Designing a minibinder against a Lachnellula phosphoribosyltransferase domain

An aspartate stands out among the largely nonpolar residues of the binding site on this target, a phosphoribosyltransferase domain-containing protein from Lachnellula. All structures and binding effects described here are predicted by computation, not measured in a laboratory.

Target sequence: MSGGAAGGVRVEGKEGEGGREVEVEVVIGLPTLGLGPAAAVARGLGLDRYIPLGYSRKFWYDDKLSTLISSITSPDGQKRVYLDPNLLELVRGKKVVIVDDAVSSGKTLNAIWNFLTSPAIGCQVIAAGVLMKQGGKWRDVLGEERARHVVGVFESPVLRAVEGGWDLA

Starting binder, a helical protein of 75 residues: MASLKGKSLKEILIVVLAVGLGEYRKQLEKIGDPDLEVQTRYMLENPENRRKIKELAEKYPEYFEDMRDELEELQ

Modelled complex:
Amino acid sequence: MSGGAAGGVRVEGKEGEGGREVEVEVVIGLPTLGLGPAAAVARGLGLDRYIPLGYSRKFWYDDKLSTLISSITSPDGQKRVYLDPNLLELVRGKKVVIVDDAVSSGKTLNAIWNFLTSPAIGCQVIAAGVLMKQGGKWRDVLGEERARHVVGVFESPVLRAVEGGWDLA
Amino acid sequence: MASLKGKSLKEILIVVLAVGLGEYRKQLEKIGDPDLEVQTRYMLENPENRRKIKELAEKYPEYFEDMRDELEELQ
Repeated sequence: MSGGAAGGVRVEGKEGEGGREVEVEVVIGLPTLGLGPAAAVARGLGLDRYIPLGYSRKFWYDDKLSTLISSITSPDGQKRVYLDPNLLELVRGKKVVIVDDAVSSGKTLNAIWNFLTSPAIGCQVIAAGVLMKQGGKWRDVLGEERARHVVGVFESPVLRAVEGGWDLA
Repeated sequence: MASLKGKSLKEILIVVLAVGLGEYRKQLEKIGDPDLEVQTRYMLENPENRRKIKELAEKYPEYFEDMRDELEELQ
């Protein structure tokens, strides 16, 4: 896999007025459906690689470089997302963009945001990019400051699973 | 990919994420998860989402040249 952390890409931070430049050094992809989109974003920004987070713990992984997220498919309703320790120095202290396929409740994205900005990693999260923003609950979970930096291609209403189908939330 | 000089990070992300839909679809085909396929069908068959992709392709045609056949299928 080719990949460089040789430097960031400087882009405008605000539309329409030649706003302040921001630097994007690393693209972080959320498992599993965010990984493809993250690769596309990194390529489009001119970066050599993206950094994946993963669910499967390898024997050299460190639980201190992980965070719990909610999961309806796990027996206890939670699972861990890991940063491979071998990738830590590529991410530590960097200006990052988080990429996933969607944001709905915002709980996973918020947990990852807290994880990446924690003292152990120290990232500055510049933005989060998703294919779909579902509803508005993620705004409340992230808070106004973080929500302002969530970018999505599509928007949809929040759909809530109910017995026998789907309902508007 | 052609330069997006002078565009904001937000606009750059929207364009590159949209261009990445082809890779996303290929990833989903390999996984074969029925729940993900239903969610993806909802996303791609929604008339508003289809319109958004066509609008992006009209505004940034140089980024969607490799997706010409897929864009014709959205009509």

The binder's first helix lies against target strands and a target helix, with its far end near the target's Leu33 and Asp101. Its second and third helices meet the region around the target's Met132 and Phe154. Every swap is made in the binder, and each variant is compared with the best design so far, initially the starting one.

1. What happens with phenylalanine in place of Leu9 and asparagine in place of Leu17, both in the first helix? Predicted affinity falls sharply. Leu17 rests on the target's Val41, Gly129, Val130, Leu131 and Val153, whereas polar asparagine keeps only the last two and adds Phe154. The pose shifts, and Phe9 leaves the target's Val11 and Val24 for Val9, Val97, Ala127 and Val151. Either swap could be responsible, and neither is kept.

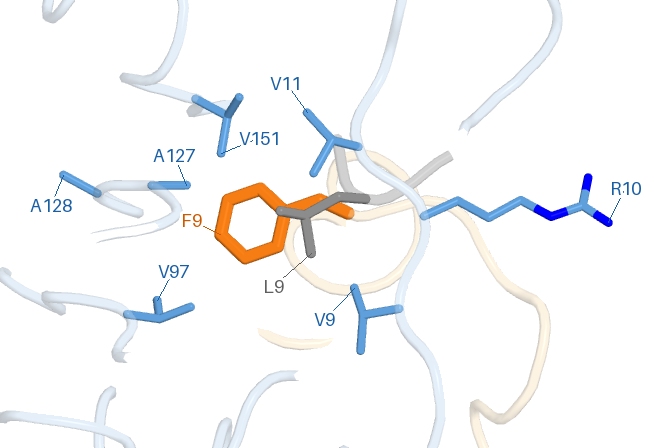
Phenylalanine in place of Leu9 near the target's Val9, Val11, Val97 and Val151, with the old side chain gray, the new one orange and target residues blue. In every panel, a dashed line is a polar contact in that particular model; the description keeps to bonds found in a majority of the models.

2. How does the binder fare with serine in place of Lys10 and asparagine in place of Leu13? The pair is strongly disfavored by the calculation. Both original residues touch the target's Val151, and Leu13 also reaches Val97. The variant cannot be placed reliably on the target, so its contacts are unknown. Small polar side chains probably cover these valines poorly, though the two effects cannot be separated.

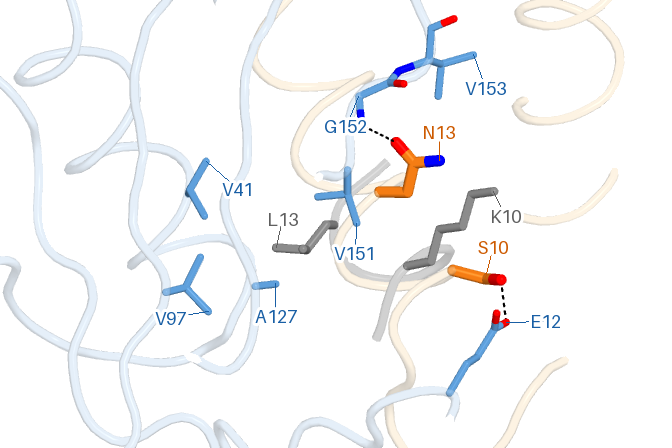
Asparagine in place of Leu13 and serine in place of Lys10, with the target's Val97, Ala127 and Val151.

3. What does alanine in place of Leu17 do on its own? It is predicted to weaken binding. The methyl group only grazes the target's Leu131 and Phe154, the pose moves, and the binder's Leu13 and Ile14 lose contacts with target valines. Alanine is nonpolar and suits a helix, so the likely problem is that it is too small to fill leucine's space.

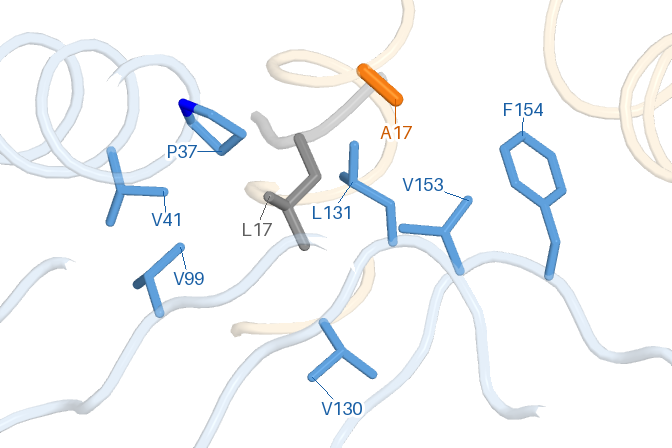
Alanine in place of Leu17, with the target's Val41, Leu131, Val153 and Phe154.

4. What follows from lysine in place of Ile12 together with serine in place of Ile53? Predicted affinity stays about level. In the first helix, contact with the target's Val11 gives way to a faint touch on Leu45. In the third, serine hardly reaches the target's Phe154, against which isoleucine sits. Neither isoleucine appears essential, and the starting design stays.

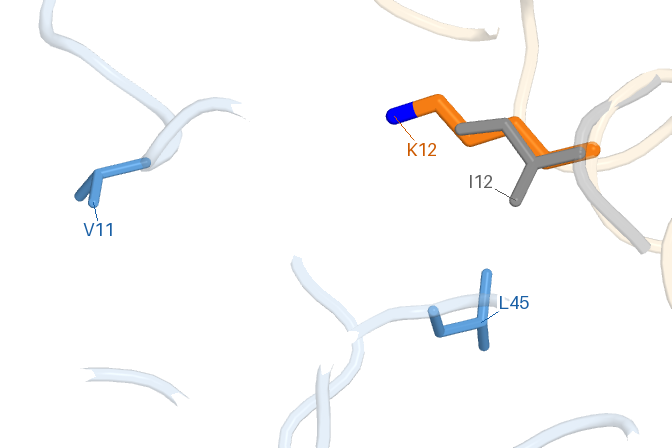
Lysine in place of Ile12, with the target's Val11 and Leu45.

5. How is arginine in place of Leu17 received? It is predicted to diminish binding greatly. No dependable pose emerges. Leucine's partners on the target are nonpolar, so a long, charged side chain would probably be buried with nothing to balance its charge. Taken with the alanine result, this suggests that both size and nonpolar character matter here.

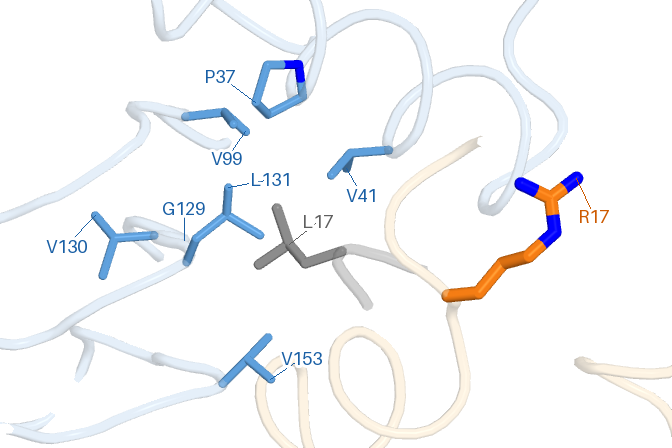
Arginine in place of Leu17, laid onto the earlier design's pose, with the target's Val41, Val130, Leu131 and Val153.

6. What comes of threonine in place of Leu9 and phenylalanine in place of Leu56? The combination is disfavored by the calculation. Leu9 lies against the target's Val11 and Val24 and makes a backbone hydrogen bond with Glu12, while the shorter threonine merely brushes Val11 and Ile126. In the third helix, Leu56 only skims the target's Val153, and phenylalanine finds no lasting partner. Lost packing at position 9 is a plausible cause, but it is not tested alone.

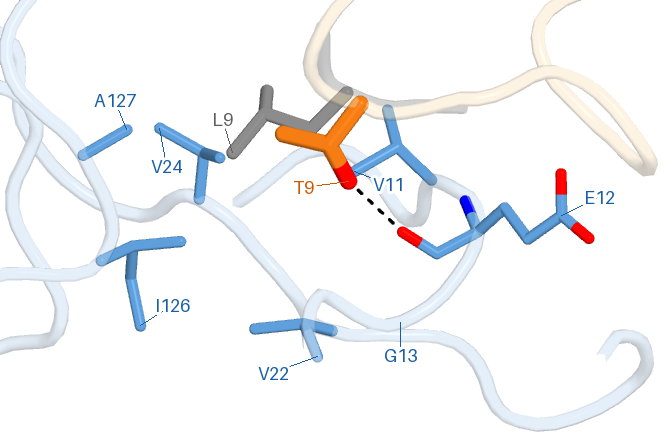
Threonine in place of Leu9, with the target's Val11, Glu12, Val24 and Ile126.

7. What is the effect of arginine in place of Leu36, in the second helix? It is predicted to strengthen binding. Leucine touches only the target's Leu33. Arginine keeps that contact and adds a salt bridge to the target's Asp101. The likely advantage is that its hydrocarbon stem can stand in for leucine while its positive tip pairs with the acid. This variant becomes the best design so far.

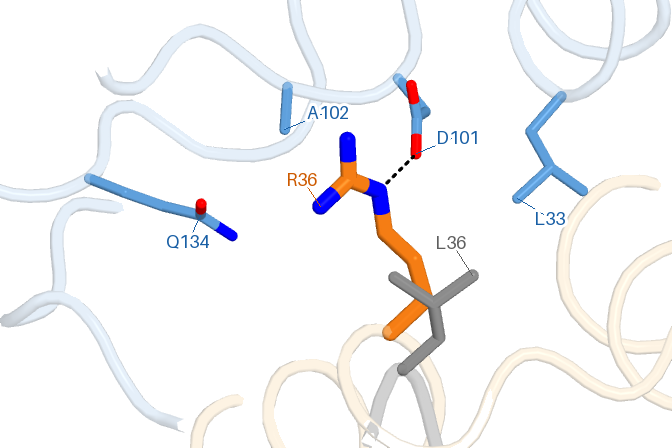
Arginine in place of Leu36, with the old binder laid onto the new pose, beside the target's Leu33 and Asp101.

8. With Arg36 carried forward, what does glutamine in place of Leu13 do? Predicted affinity falls steeply. Glutamine keeps contact with the target's Val151 and forms a hydrogen bond to the backbone of Gly152, but loses Val97. The pose shifts, and the binder's Lys10 and Ile14 come away from the target's Val151. The new bond apparently cannot repay the lost nonpolar packing, which fits the earlier result involving asparagine here.

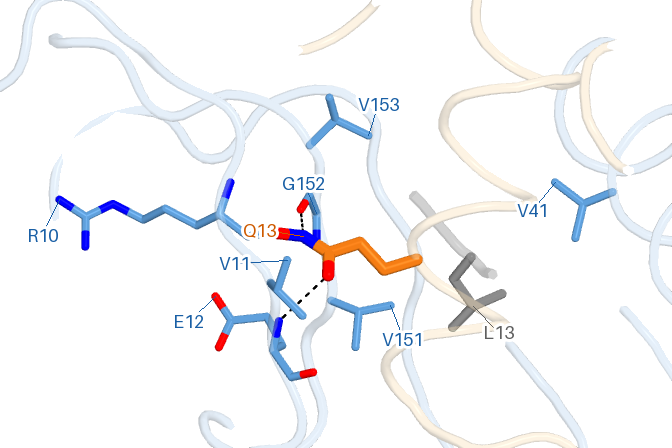
Glutamine in place of Leu13, with the target's Val151, Gly152 and Val153.

9. What about valine in place of Tyr24 along with tyrosine in place of Val38? Together they are predicted to weaken binding severely. Tyr24, in the first helix, spans the target's Leu33, Pro37, Asp101, Leu131 and Met132, and valine retains just Pro37 and Leu131. Val38, in the second, nestles against the target's Leu159, Ala161 and Trp166, where tyrosine holds no stable contact. One side chain may be too small and the other too large, but their shares of the loss are unknown.

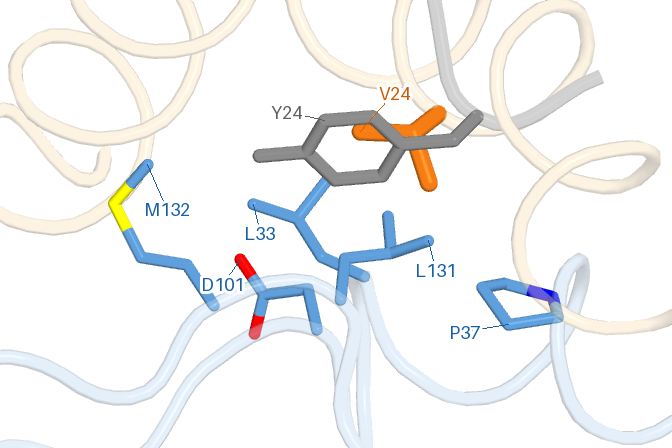
Valine in place of Tyr24, with the target's Leu33, Pro37, Asp101, Leu131 and Met132.

10. How does lysine in place of Ile12 fare when joined by valine in place of Thr40? The pair is predicted to boost binding. Ile12 by now only grazes the target's Leu45. Lysine rests against it and forms a salt bridge with the target's Glu21, despite lying near the positive Arg10. In the second helix, nonpolar valine settles on the target's Met132, which threonine scarcely reaches. Lys12 brought no predicted gain in its earlier pairing, and Val40 is never tried alone, so neither can take the credit. Both join Arg36 in the best design so far.

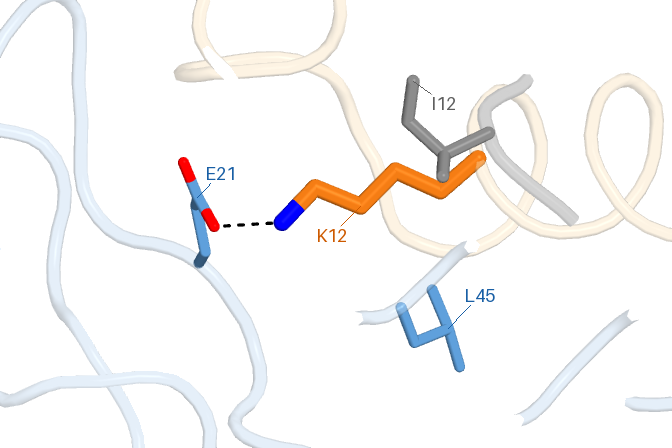
Lysine in place of Ile12, with the target's Glu21 and Leu45.

11. What does isoleucine in place of Leu28, in the first helix, bring? Predicted affinity is essentially unchanged. Both side chains lie against the target's Leu33, and nearby contacts are gained and lost. This spot seems to accept either branching pattern, and Leu28 stays.

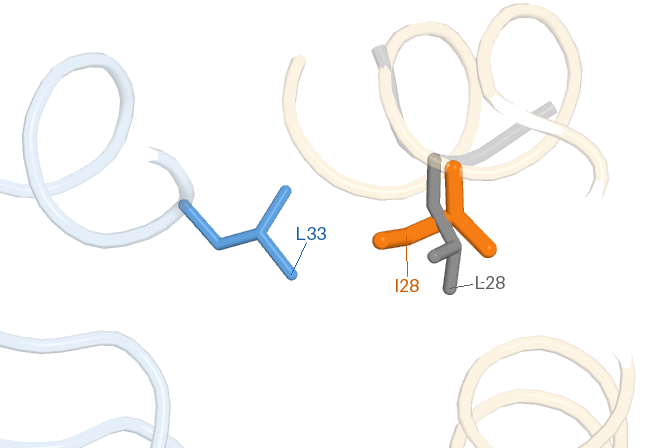
Isoleucine in place of Leu28, with the target's Leu33.

12. What happens with isoleucine in place of Val16? The calculation has no clear preference. Valine touches Val41 and Gly44 on a target helix, and the larger isoleucine also reaches Ala40 and Leu45. Losses elsewhere, including contact between the binder's Tyr42 and the target's Ser156, may offset the wider coverage. Val16 is retained.

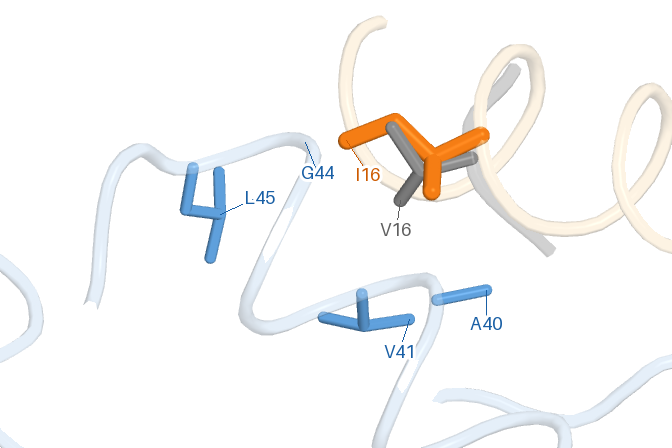
Isoleucine in place of Val16, with the target's Ala40, Val41, Gly44 and Leu45.

13. How does leucine in place of Asp35, in the second helix, turn out? Predicted binding holds roughly steady. Aspartate lies against the target's Arg160 and hydrogen bonds to the backbone of Ala161. Leucine instead leans on the target's Trp166, while the binder's Val38 and Gln39 lose some contacts. It looks like an even trade of polar for nonpolar interactions, and the swap is not adopted.

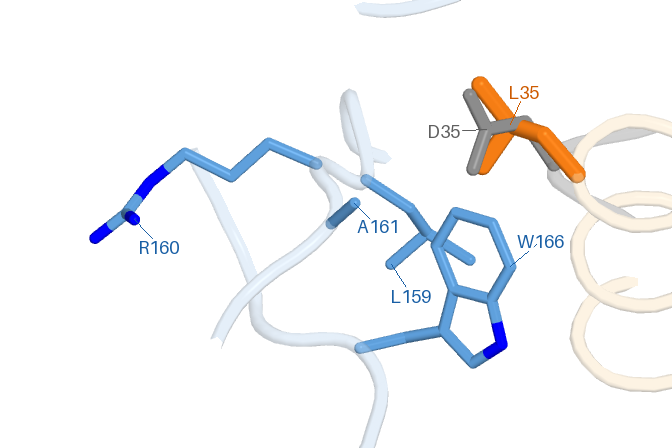
Leucine in place of Asp35, with the target's Arg160, Ala161 and Trp166.

14. What results from lysine in place of Pro34 and phenylalanine in place of Tyr63? Predicted affinity falls. Position 34, in the second helix, only skims the target's Ala161 with either residue, and both rings at loop position 63 rest on the target's Gly44. These contacts do not explain the decline, and both swaps are dropped.

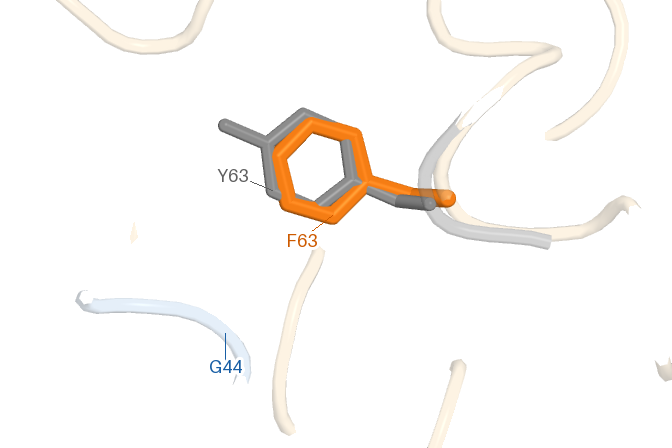
Phenylalanine in place of Tyr63, with the target's Gly44.

15. What does aspartate in place of Gln39, in the second helix, do? It leaves predicted affinity about the same. Both residues hydrogen bond to the target's Gln134. The shorter aspartate gives up packing and a backbone hydrogen bond with the target's Leu159, but touches Met132. The shared bond may help explain the tolerance, and Gln39 remains.

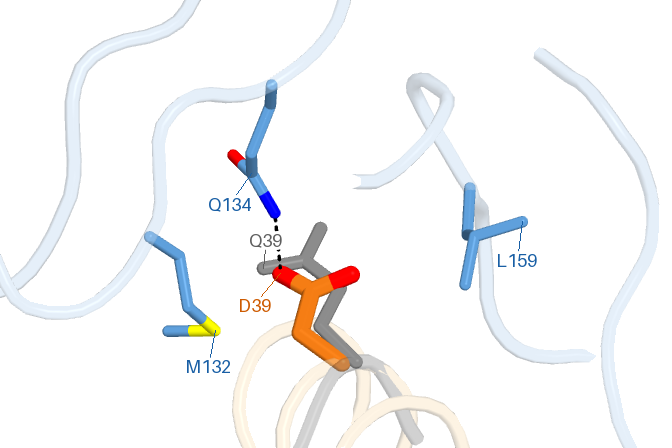
Aspartate in place of Gln39, with the target's Met132, Gln134 and Leu159.

16. How does leucine in place of Ile53 compare? It is neither favored nor disfavored by the calculation. Each sits against the ring of the target's Phe154. As the earlier variant with serine also suggests, this position seems undemanding, and Ile53 stays.

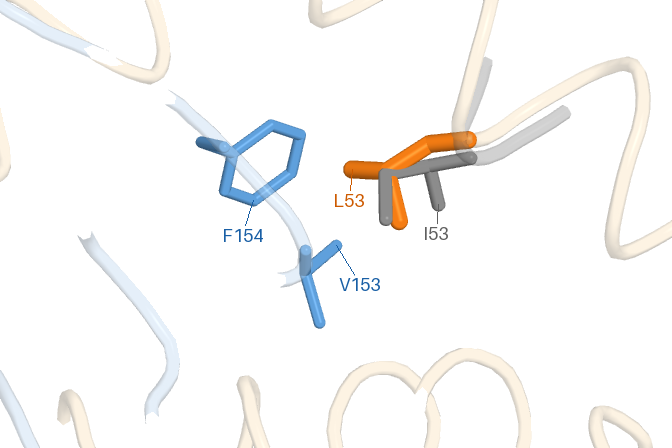
Leucine in place of Ile53, with the target's Val153 and Phe154.

The best design overall is variant 10, which carries Lys12, Arg36 and Val40. It is predicted to bind much more strongly than the starting design, and its interface is modelled with confidence.

Final sequence: MASLKGKSLKEKLIVVLAVGLGEYRKQLEKIGDPDREVQVRYMLENPENRRKIKELAEKYPEYFEDMRDELEELQ

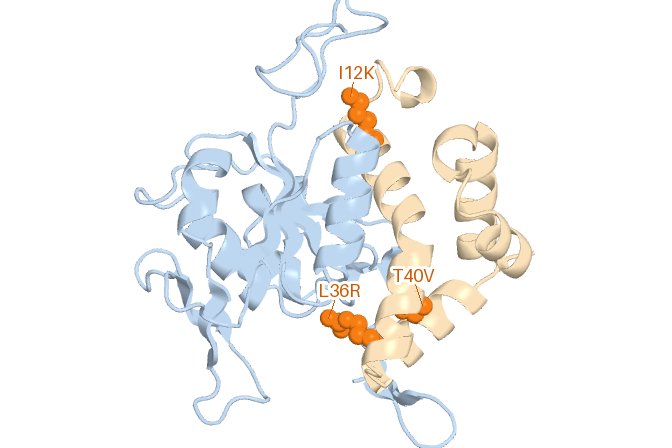
The final complex, with the target pale blue, the binder pale orange and the side chains that differ from the start shown as orange spheres.

What does this target want from a binder? The predictions favor a nonpolar core on the first helix, with Leu13 on the target's Val97 and Val151, and Leu17 on its Val41, Val130 and Val153. They also support keeping Leu9, a broad ring at 24 and a compact side chain at 38, though that evidence comes only from paired swaps.

Around this core, the predictions favor positive side chains that reach target acids. Arg36 against the target's Asp101 is the clearest case. Lys12 near the target's Glu21 and Val40 on its Met132 are favored as a pair. Binder positions 16, 28, 35, 39 and 53 tolerate the alternatives tried, without predicted gain.

The swaps to avoid are those that put a polar side chain at 13, or a small, polar or charged one at 17. In these calculations, charge helps where it meets an opposite charge and leaves the nonpolar packing intact.